Scientist: What surface does this nanobody cover on Helicobacter pylori ribosome-binding factor A?

Colleague: Two helical stretches and the adjoining loops. All structures and binding changes here are computed, not measured in the lab.

Scientist: The target sequence is: MNAHKERLESNLLELLQEALASLNDGELNSLSVTKVECSKGKHHAYVFVLSSDHKILSKLKKAEGLIRQFVLQASGWFKCPKLSFVLDNSLEKQLRLDAIFNEIAKGKGND

The starting nanobody is: EVQLVESGGGVVQPGGSLRLSCVASRIDVEDKSMAWYRQTPGNQRDWLATILKNGVILYADSVKGRFTVSRDNAKNTVYLQMNSLRPEDTALYYCRDPRHNYWGQGTLVTVSS

Structure prediction before any mutation:
């Protein structure tokens, strides 16, 4: 069961990366898909994109129909999951943690 | 180092044809999806077509029926055949592996009388 889910997620990630590249929008066609998490039964997928710009989400939502159409045409699948786009902000979180630790170290030395 | 080199651009009259080539090094085009784009001054790059690794070809509506993509694995080359060219097809044309953000310098197509 996990192997089938992982293959689906990997295949969908590849197709989504190609679908984004087919968009005319320069911000969207340069996005990296970092992760895909499918729900049971292939009904829903969370699509993680590397960005810190929340405006990207509204643009992706407007383009969802084109993205799903590309996936169906490219794969030959009868059905494409509903897509929920999520920002991958792991880099931003790590930078924030580093700043907090630096502040703690400075406070120990001077504050 | 992956390199993609576009060529075959030139000046052509409206209604004419050109065949663009994209020669790859350090990757095999047989195992990859490859895509064509074009860009006019002051605008973002527009996607034109993708040939998937499984051989399925998808076209943008603006070029469907006029442009054809093909692949020659022996020459490690992807082609864009452009027919019935119009002045609005004037642009710098690029090929790309859609999974990577590698862009070459492109090849210029000018459609004018």
């Amino acid at each position: 069961m996990n192997a089938h889910k992982e293959r689906l997620e990997s295949n969908l990630l590849e197709l989504l990366q190609e679908a984004l590249a087919s968009l005319n929008d320069g911000e969207l066609n340069s996005l990296s898909v970092t992760k895909v998490e499918c729900s049971k039964g292939k009904h829903h997928a969370y699509v993680f994109v590397l960005s810190s710009d929340h405006k990207i989400l509204s643009k992706l939502k407007k383009a969802e129909g084109l993205i799903r159409q590309f996936v169906l045409q490219a794969s030959g699948w009868f059905k494409c999951p509903k897509l929920s786009f999520v920002l991958d902000n792991s880099l931003e979180k790590q930078l924030r943690l580093d700043a907090i630790f630096n502040e703690i170290a400075k406070g120990k030395g001077n504050d | 180092e992956v390199q993609l080199v576009e060529s075959g651009g030139g000046v052509v009259q409206p209604g004419g044809s050109l065949r663009l080539s994209c020669v790859a090094s350090r990757i095999d085009v047989e195992d990859k999806s490859m895509a064509w784009y074009r860009q006019t001054p002051g605008n973002q790059r527009d996607w034109l077509a993708t040939i998937l690794k499984n051989g399925v070809i998808l076209y943008a509506d603006s070029v469907k029926g006029r442009f054809t993509v093909s692949r020659d694995n022996a020459k490690n080359t992807v082609y864009l055949q452009m027919n019935s060219l119009r002045p609005e097809d004037t642009a710098l044309y690029y090929c790309r592996d859609p999974r990577h953000n590698y862009w070459g310098q492109g090849t210029l197509v000018t459609v004018s009388s």

Numbering is sequential along each chain, with no antibody scheme. True or false: binder Ser33 to Tyr with Arg99 to Gly would favor binding.

Colleague: False; predicted binding falls sharply. Ser33 in CDR1 hydrogen-bonds to target Glu18, while Arg99 in CDR3 grazes Gln17 and Glu18. The mutant has no reliable pose, and this pair alone cannot tell us which edit is responsible.

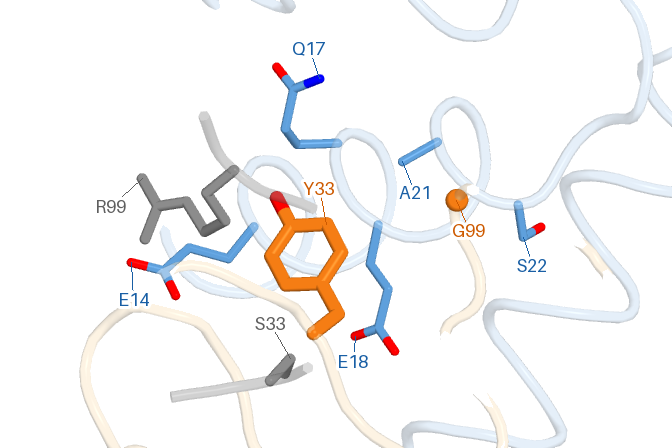
Binder Ser33 to Tyr and Arg99 to Gly near target Gln17 and Glu18, with old side chains gray, new ones orange and target residues blue. Each close-up shows one of several predicted models, with close polar atoms joined by dashes; the text counts only contacts that most of the models share.

Scientist: Would binder Leu58 to Phe be worth keeping?

Colleague: Yes, predicted binding improves, making this the running best. Leu58 in CDR2 rests against target Phe70, Gln73 and Ala74. Phe keeps the first two, and its ring may suit the aromatic Phe70. Elsewhere, binder Thr50 and Asn54 gain hydrogen bonds and Arg99 pairs with target Glu18, though binder Lys53 loses its salt bridge to Glu14.

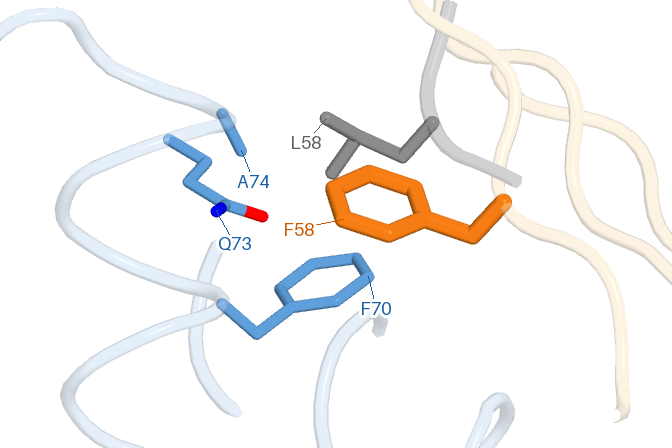
Binder Leu58 to Phe beside target Phe70, Gln73 and Ala74.

Scientist: Does binding survive binder Val56 to Lys intact?

Colleague: Yes, and it is predicted to improve, so Lys56 joins the running best. Val56 in CDR2 has no lasting contact. The longer lysine lies against target Gln73 and hydrogen-bonds to its backbone, so reach probably helps. The Lys53 salt bridge returns, while Arg99's disappears.

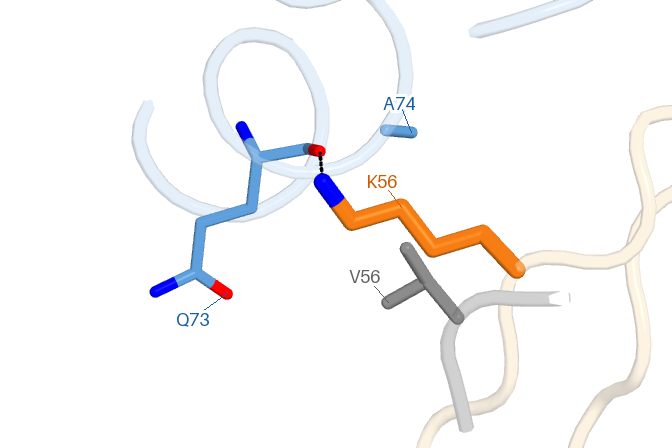
Binder Val56 to Lys beside target Gln73 and Ala74.

Scientist: True or false: binder Lys53 to Tyr would favor binding.

Colleague: False; the predicted loss is large. Lys53 in CDR2 pairs with target Glu14, and the mutant finds no dependable pose. A neutral ring cannot form that salt bridge and may also fit poorly.

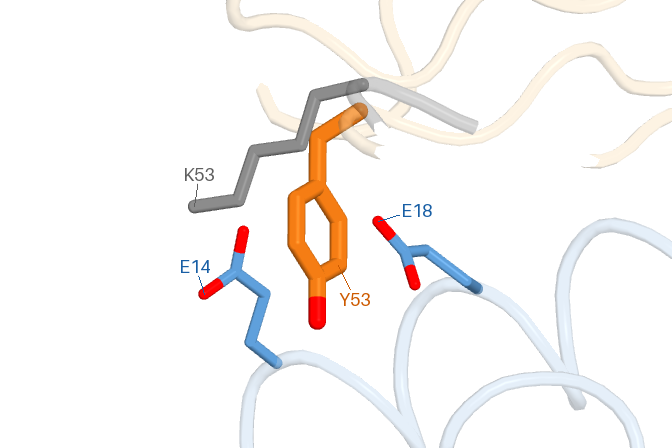
Binder Lys53 to Tyr, overlaid on the earlier pose near target Glu14 and Glu18.

Scientist: Is binder Thr50 to Lys one to adopt?

Colleague: No, modelled binding declines steeply. Thr50 in CDR2 hydrogen-bonds to target Ser22. No convincing pose emerges with lysine, perhaps because a long, charged chain cannot fit where a short hydroxyl-bearing one does.

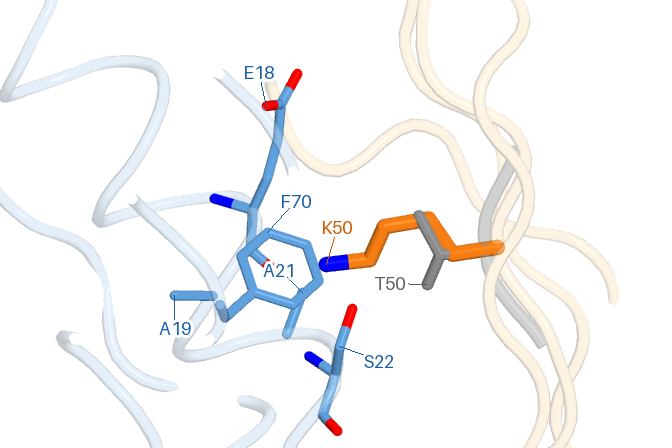
Binder Thr50 to Lys, overlaid on the earlier pose near target Ala21 and Ser22.

Scientist: Does binding hold up with binder Phe58 to Trp?

Colleague: No, it is predicted to weaken. In the running best, Phe58 touches target Phe70, Gln73 and Ala74. Trp trades Ala74 for Gln69, while binder Leu52 leaves target Glu18 and the Lys53 salt bridge breaks. The larger ring may displace CDR2.

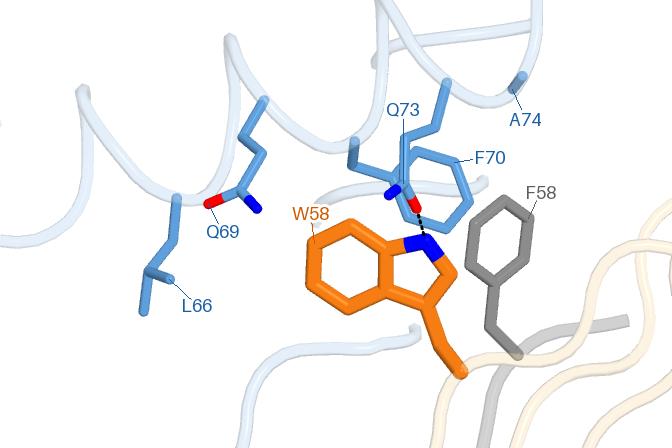
Binder Phe58 to Trp beside target Gln69, Phe70, Gln73 and Ala74.

Scientist: True or false: binder Leu52 to Ile with Arg96 to Phe would favor binding.

Colleague: False; computed binding is far worse. Leu52 in CDR2 nestles against target Glu18 and Ala74, and Arg96 in CDR3 hydrogen-bonds to the Asn29 backbone. No trustworthy pose remains. Ile branches differently and Phe cannot donate that bond, so either could matter.

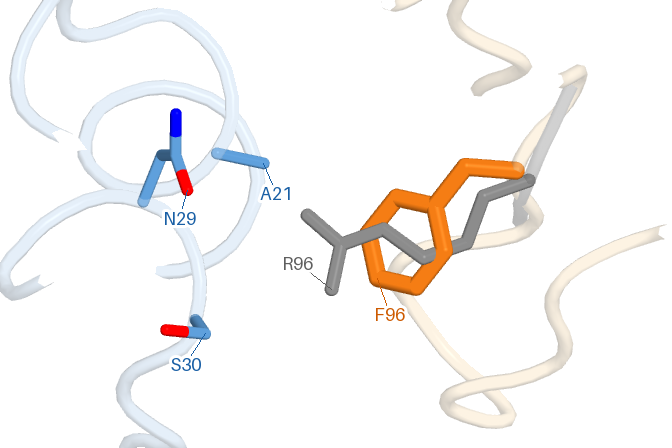
Binder Arg96 to Phe, overlaid on the earlier pose near target Asn29 and Ser30.

Scientist: Would binder Ser33 to Tyr be worthwhile on its own?

Colleague: No, predicted binding drops sharply. Ser33 sits against target Glu18 and hydrogen-bonds to it, whereas the mutant has no settled pose. Tyrosine also has a hydroxyl, but its ring probably needs too much room. This edit alone could account for the first mutant's result.

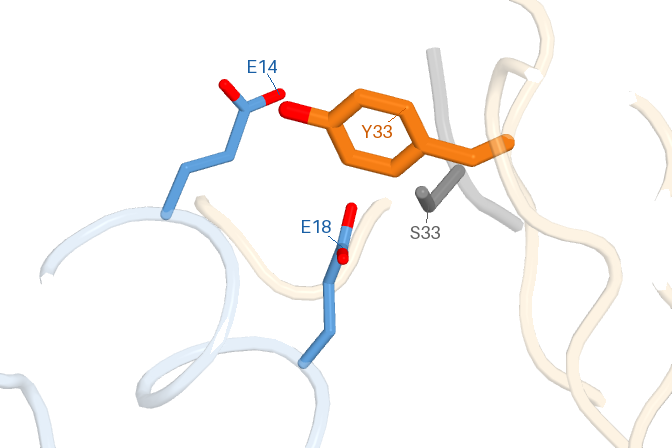
Binder Ser33 to Tyr, overlaid on the earlier pose near target Glu14 and Glu18.

Scientist: Does binding survive binder Leu52 to Phe with Arg99 to Glu?

Colleague: No, it is expected to weaken greatly. Leu52 touches target Glu18 and Ala74, Arg99 touches Gln17, and the mutant lacks a credible pose. Phe may crowd the helices, or the new acid may repel Glu18; the effects cannot be separated.

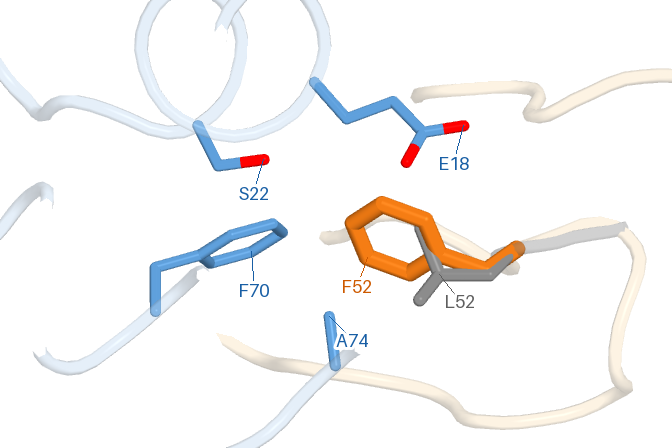
Binder Leu52 to Phe, overlaid on the earlier pose near target Glu18, Phe70 and Ala74.

Scientist: True or false: binder Ser33 to Arg with Arg99 to Lys would favor binding.

Colleague: False; the prediction is much poorer. With Ser33's bond to target Glu18 and Arg99's contact with Gln17 both disturbed, no reliable pose appears. Arginine complements Glu18 in charge but may be too large, like tyrosine, though Lys99 could contribute.

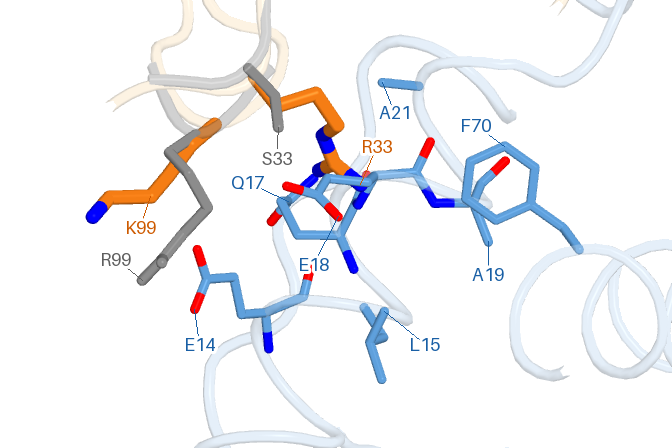
Binder Ser33 to Arg and Arg99 to Lys, overlaid on the earlier pose near target Gln17 and Glu18.

Scientist: Would binder Pro98 to Leu with His100 to Tyr be worth keeping?

Colleague: Yes, modelled binding improves, and both CDR3 edits enter the running best. Pro98 touches target Ala21; Leu reaches Glu18 as well, although binder Arg99 leaves Gln17. Neither residue at 100 holds a steady contact. Broader nonpolar contact is a plausible cause, but neither edit is tested alone.

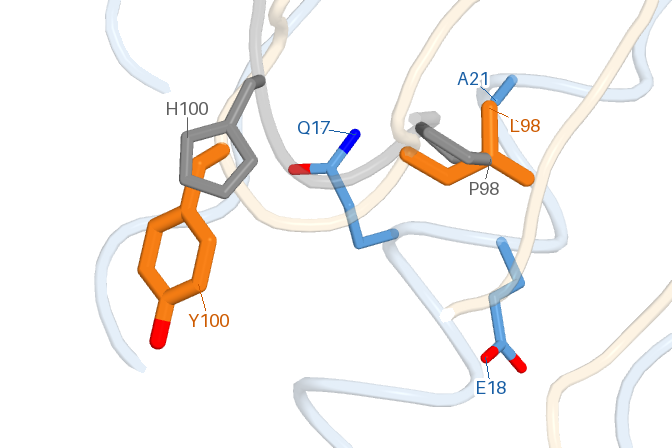
Binder Pro98 to Leu and His100 to Tyr near target Gln17, Glu18 and Ala21.

Scientist: Does binding withstand binder Asn54 to Trp with Phe58 to Leu?

Colleague: No, it weakens drastically in the prediction. Asn54 in CDR2 hydrogen-bonds to the target's Ala74 backbone, and Phe58 covers Phe70, Gln73 and Ala74. The mutant's pose is uncertain. The starting design accommodates Leu58, which casts suspicion on bulky Trp54 without isolating it.

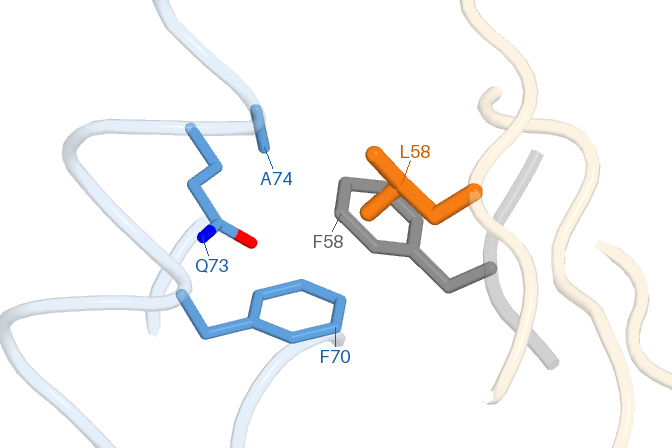
Binder Phe58 to Leu beside target Phe70, Gln73 and Ala74.

Scientist: True or false: binder Lys53 to Arg would favor binding.

Colleague: False; it is predicted to disfavor binding. Arginine keeps the salt bridge to target Glu14, and binder Arg45 even gains a hydrogen bond to Asn29. The contacts don't explain the decline, but positive charge alone seems insufficient.

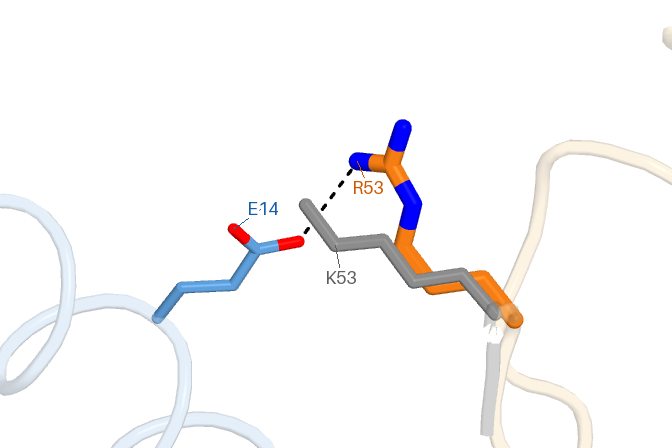
Binder Lys53 to Arg beside target Glu14.

Scientist: Should binder Leu52 to Lys be adopted?

Colleague: No, expected binding falls a long way. Leu52 lies between target Glu18 and Ala74, and lysine yields no dependable pose. Despite the nearby acid, this spot probably needs leucine's nonpolar shape.

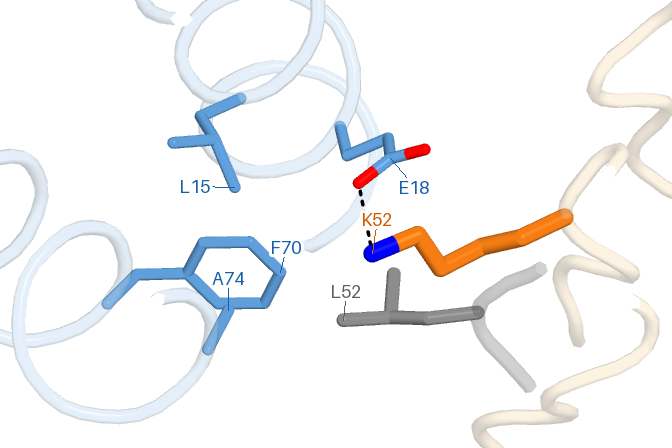
Binder Leu52 to Lys near target Leu15, Glu18, Phe70 and Ala74.

Scientist: Does binding survive binder Asp28 to Ser with Lys32 to Thr?

Colleague: Yes, and predicted binding improves, so both carry into the running best. Neither CDR1 position contacts the target steadily, before or after. Elsewhere, binder Arg45 gains hydrogen bonds to target Asn29 and the Gly26 backbone, and binder Asn101 gains one to Gln17. The effect looks indirect, perhaps through loop shape.

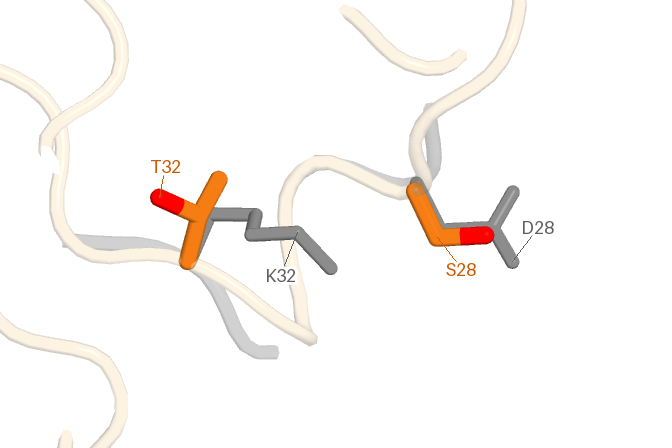
Binder Asp28 to Ser and Lys32 to Thr, with no target residue close enough to draw.

Scientist: True or false: binder Asn54 to Ile with Arg96 to Asn would favor binding.

Colleague: False; computed binding suffers heavily. The hydrogen bonds to the target backbone at Ala74 and Asn29 both vanish, and the nanobody sits differently. Ile54 merely brushes Glu18, and Asn96 has no stable contact. Those bonds may together help fix the orientation.

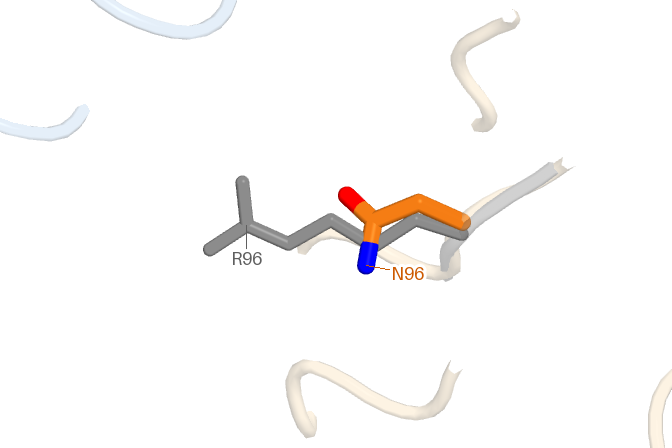
Binder Arg96 to Asn, with the old binder overlaid on the new pose and no target residue close enough to draw.

Scientist: Would binder Asn54 to Phe be worth keeping?

Colleague: No, predicted binding declines. The ring cannot replace Asn54's hydrogen bond to target Ala74 and finds no steady contact of its own. Framework Trp103 also loses touch with target Ser30. A small polar side chain seems better suited here.

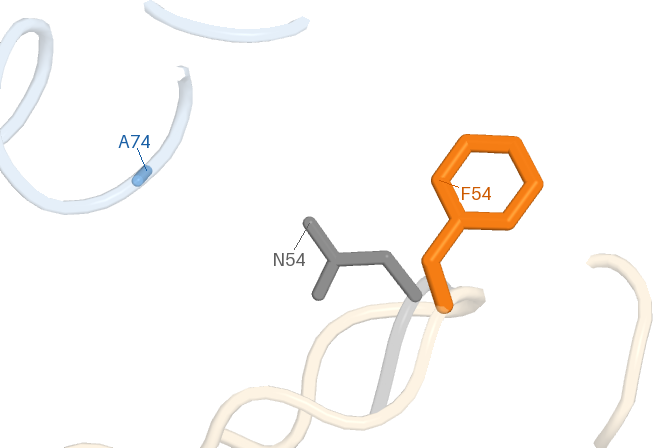
Binder Asn54 to Phe beside target Ala74.

Scientist: Which design comes out best overall?

Colleague: The one carrying Ser28, Thr32, Lys56, Phe58, Leu98 and Tyr100. Its predicted binding is far better than the start's, with a confidently modelled interface.

Its sequence is: EVQLVESGGGVVQPGGSLRLSCVASRISVEDTSMAWYRQTPGNQRDWLATILKNGKIFYADSVKGRFTVSRDNAKNTVYLQMNSLRPEDTALYYCRDLRYNYWGQGTLVTVSS

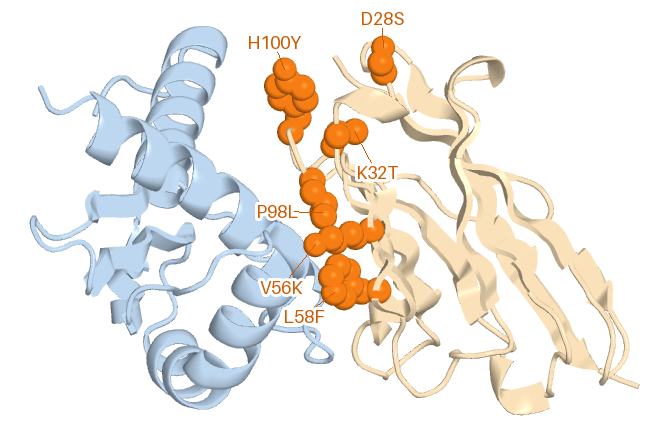
The final complex, with the target pale blue, the binder pale orange and side chains that differ from the start as orange spheres.

Scientist: So what does this target want from a binder?

Colleague: The predictions favor short hydroxyl-bearing residues at binder positions 33 and 50, bonding to target Glu18 and Ser22, and lysine at 53 for Glu14. They favor Leu52 between Glu18 and Ala74, and Phe58 against Phe70, with Leu98 over Ala21 probably helping.

Exposed target backbone calls for hydrogen-bond donors: binder Asn54 and Lys56 at Gln73 and Ala74, and Arg96 at Asn29. Framework Tyr37, Gln44 and Arg45 add further bonds, though they remain unedited.

The predictions argue against bulk at 33 and 50, lysine at 52, tyrosine or arginine at 53, nonpolar replacements at 54 and tryptophan at 58. Fit seems to matter as much as complementary charge.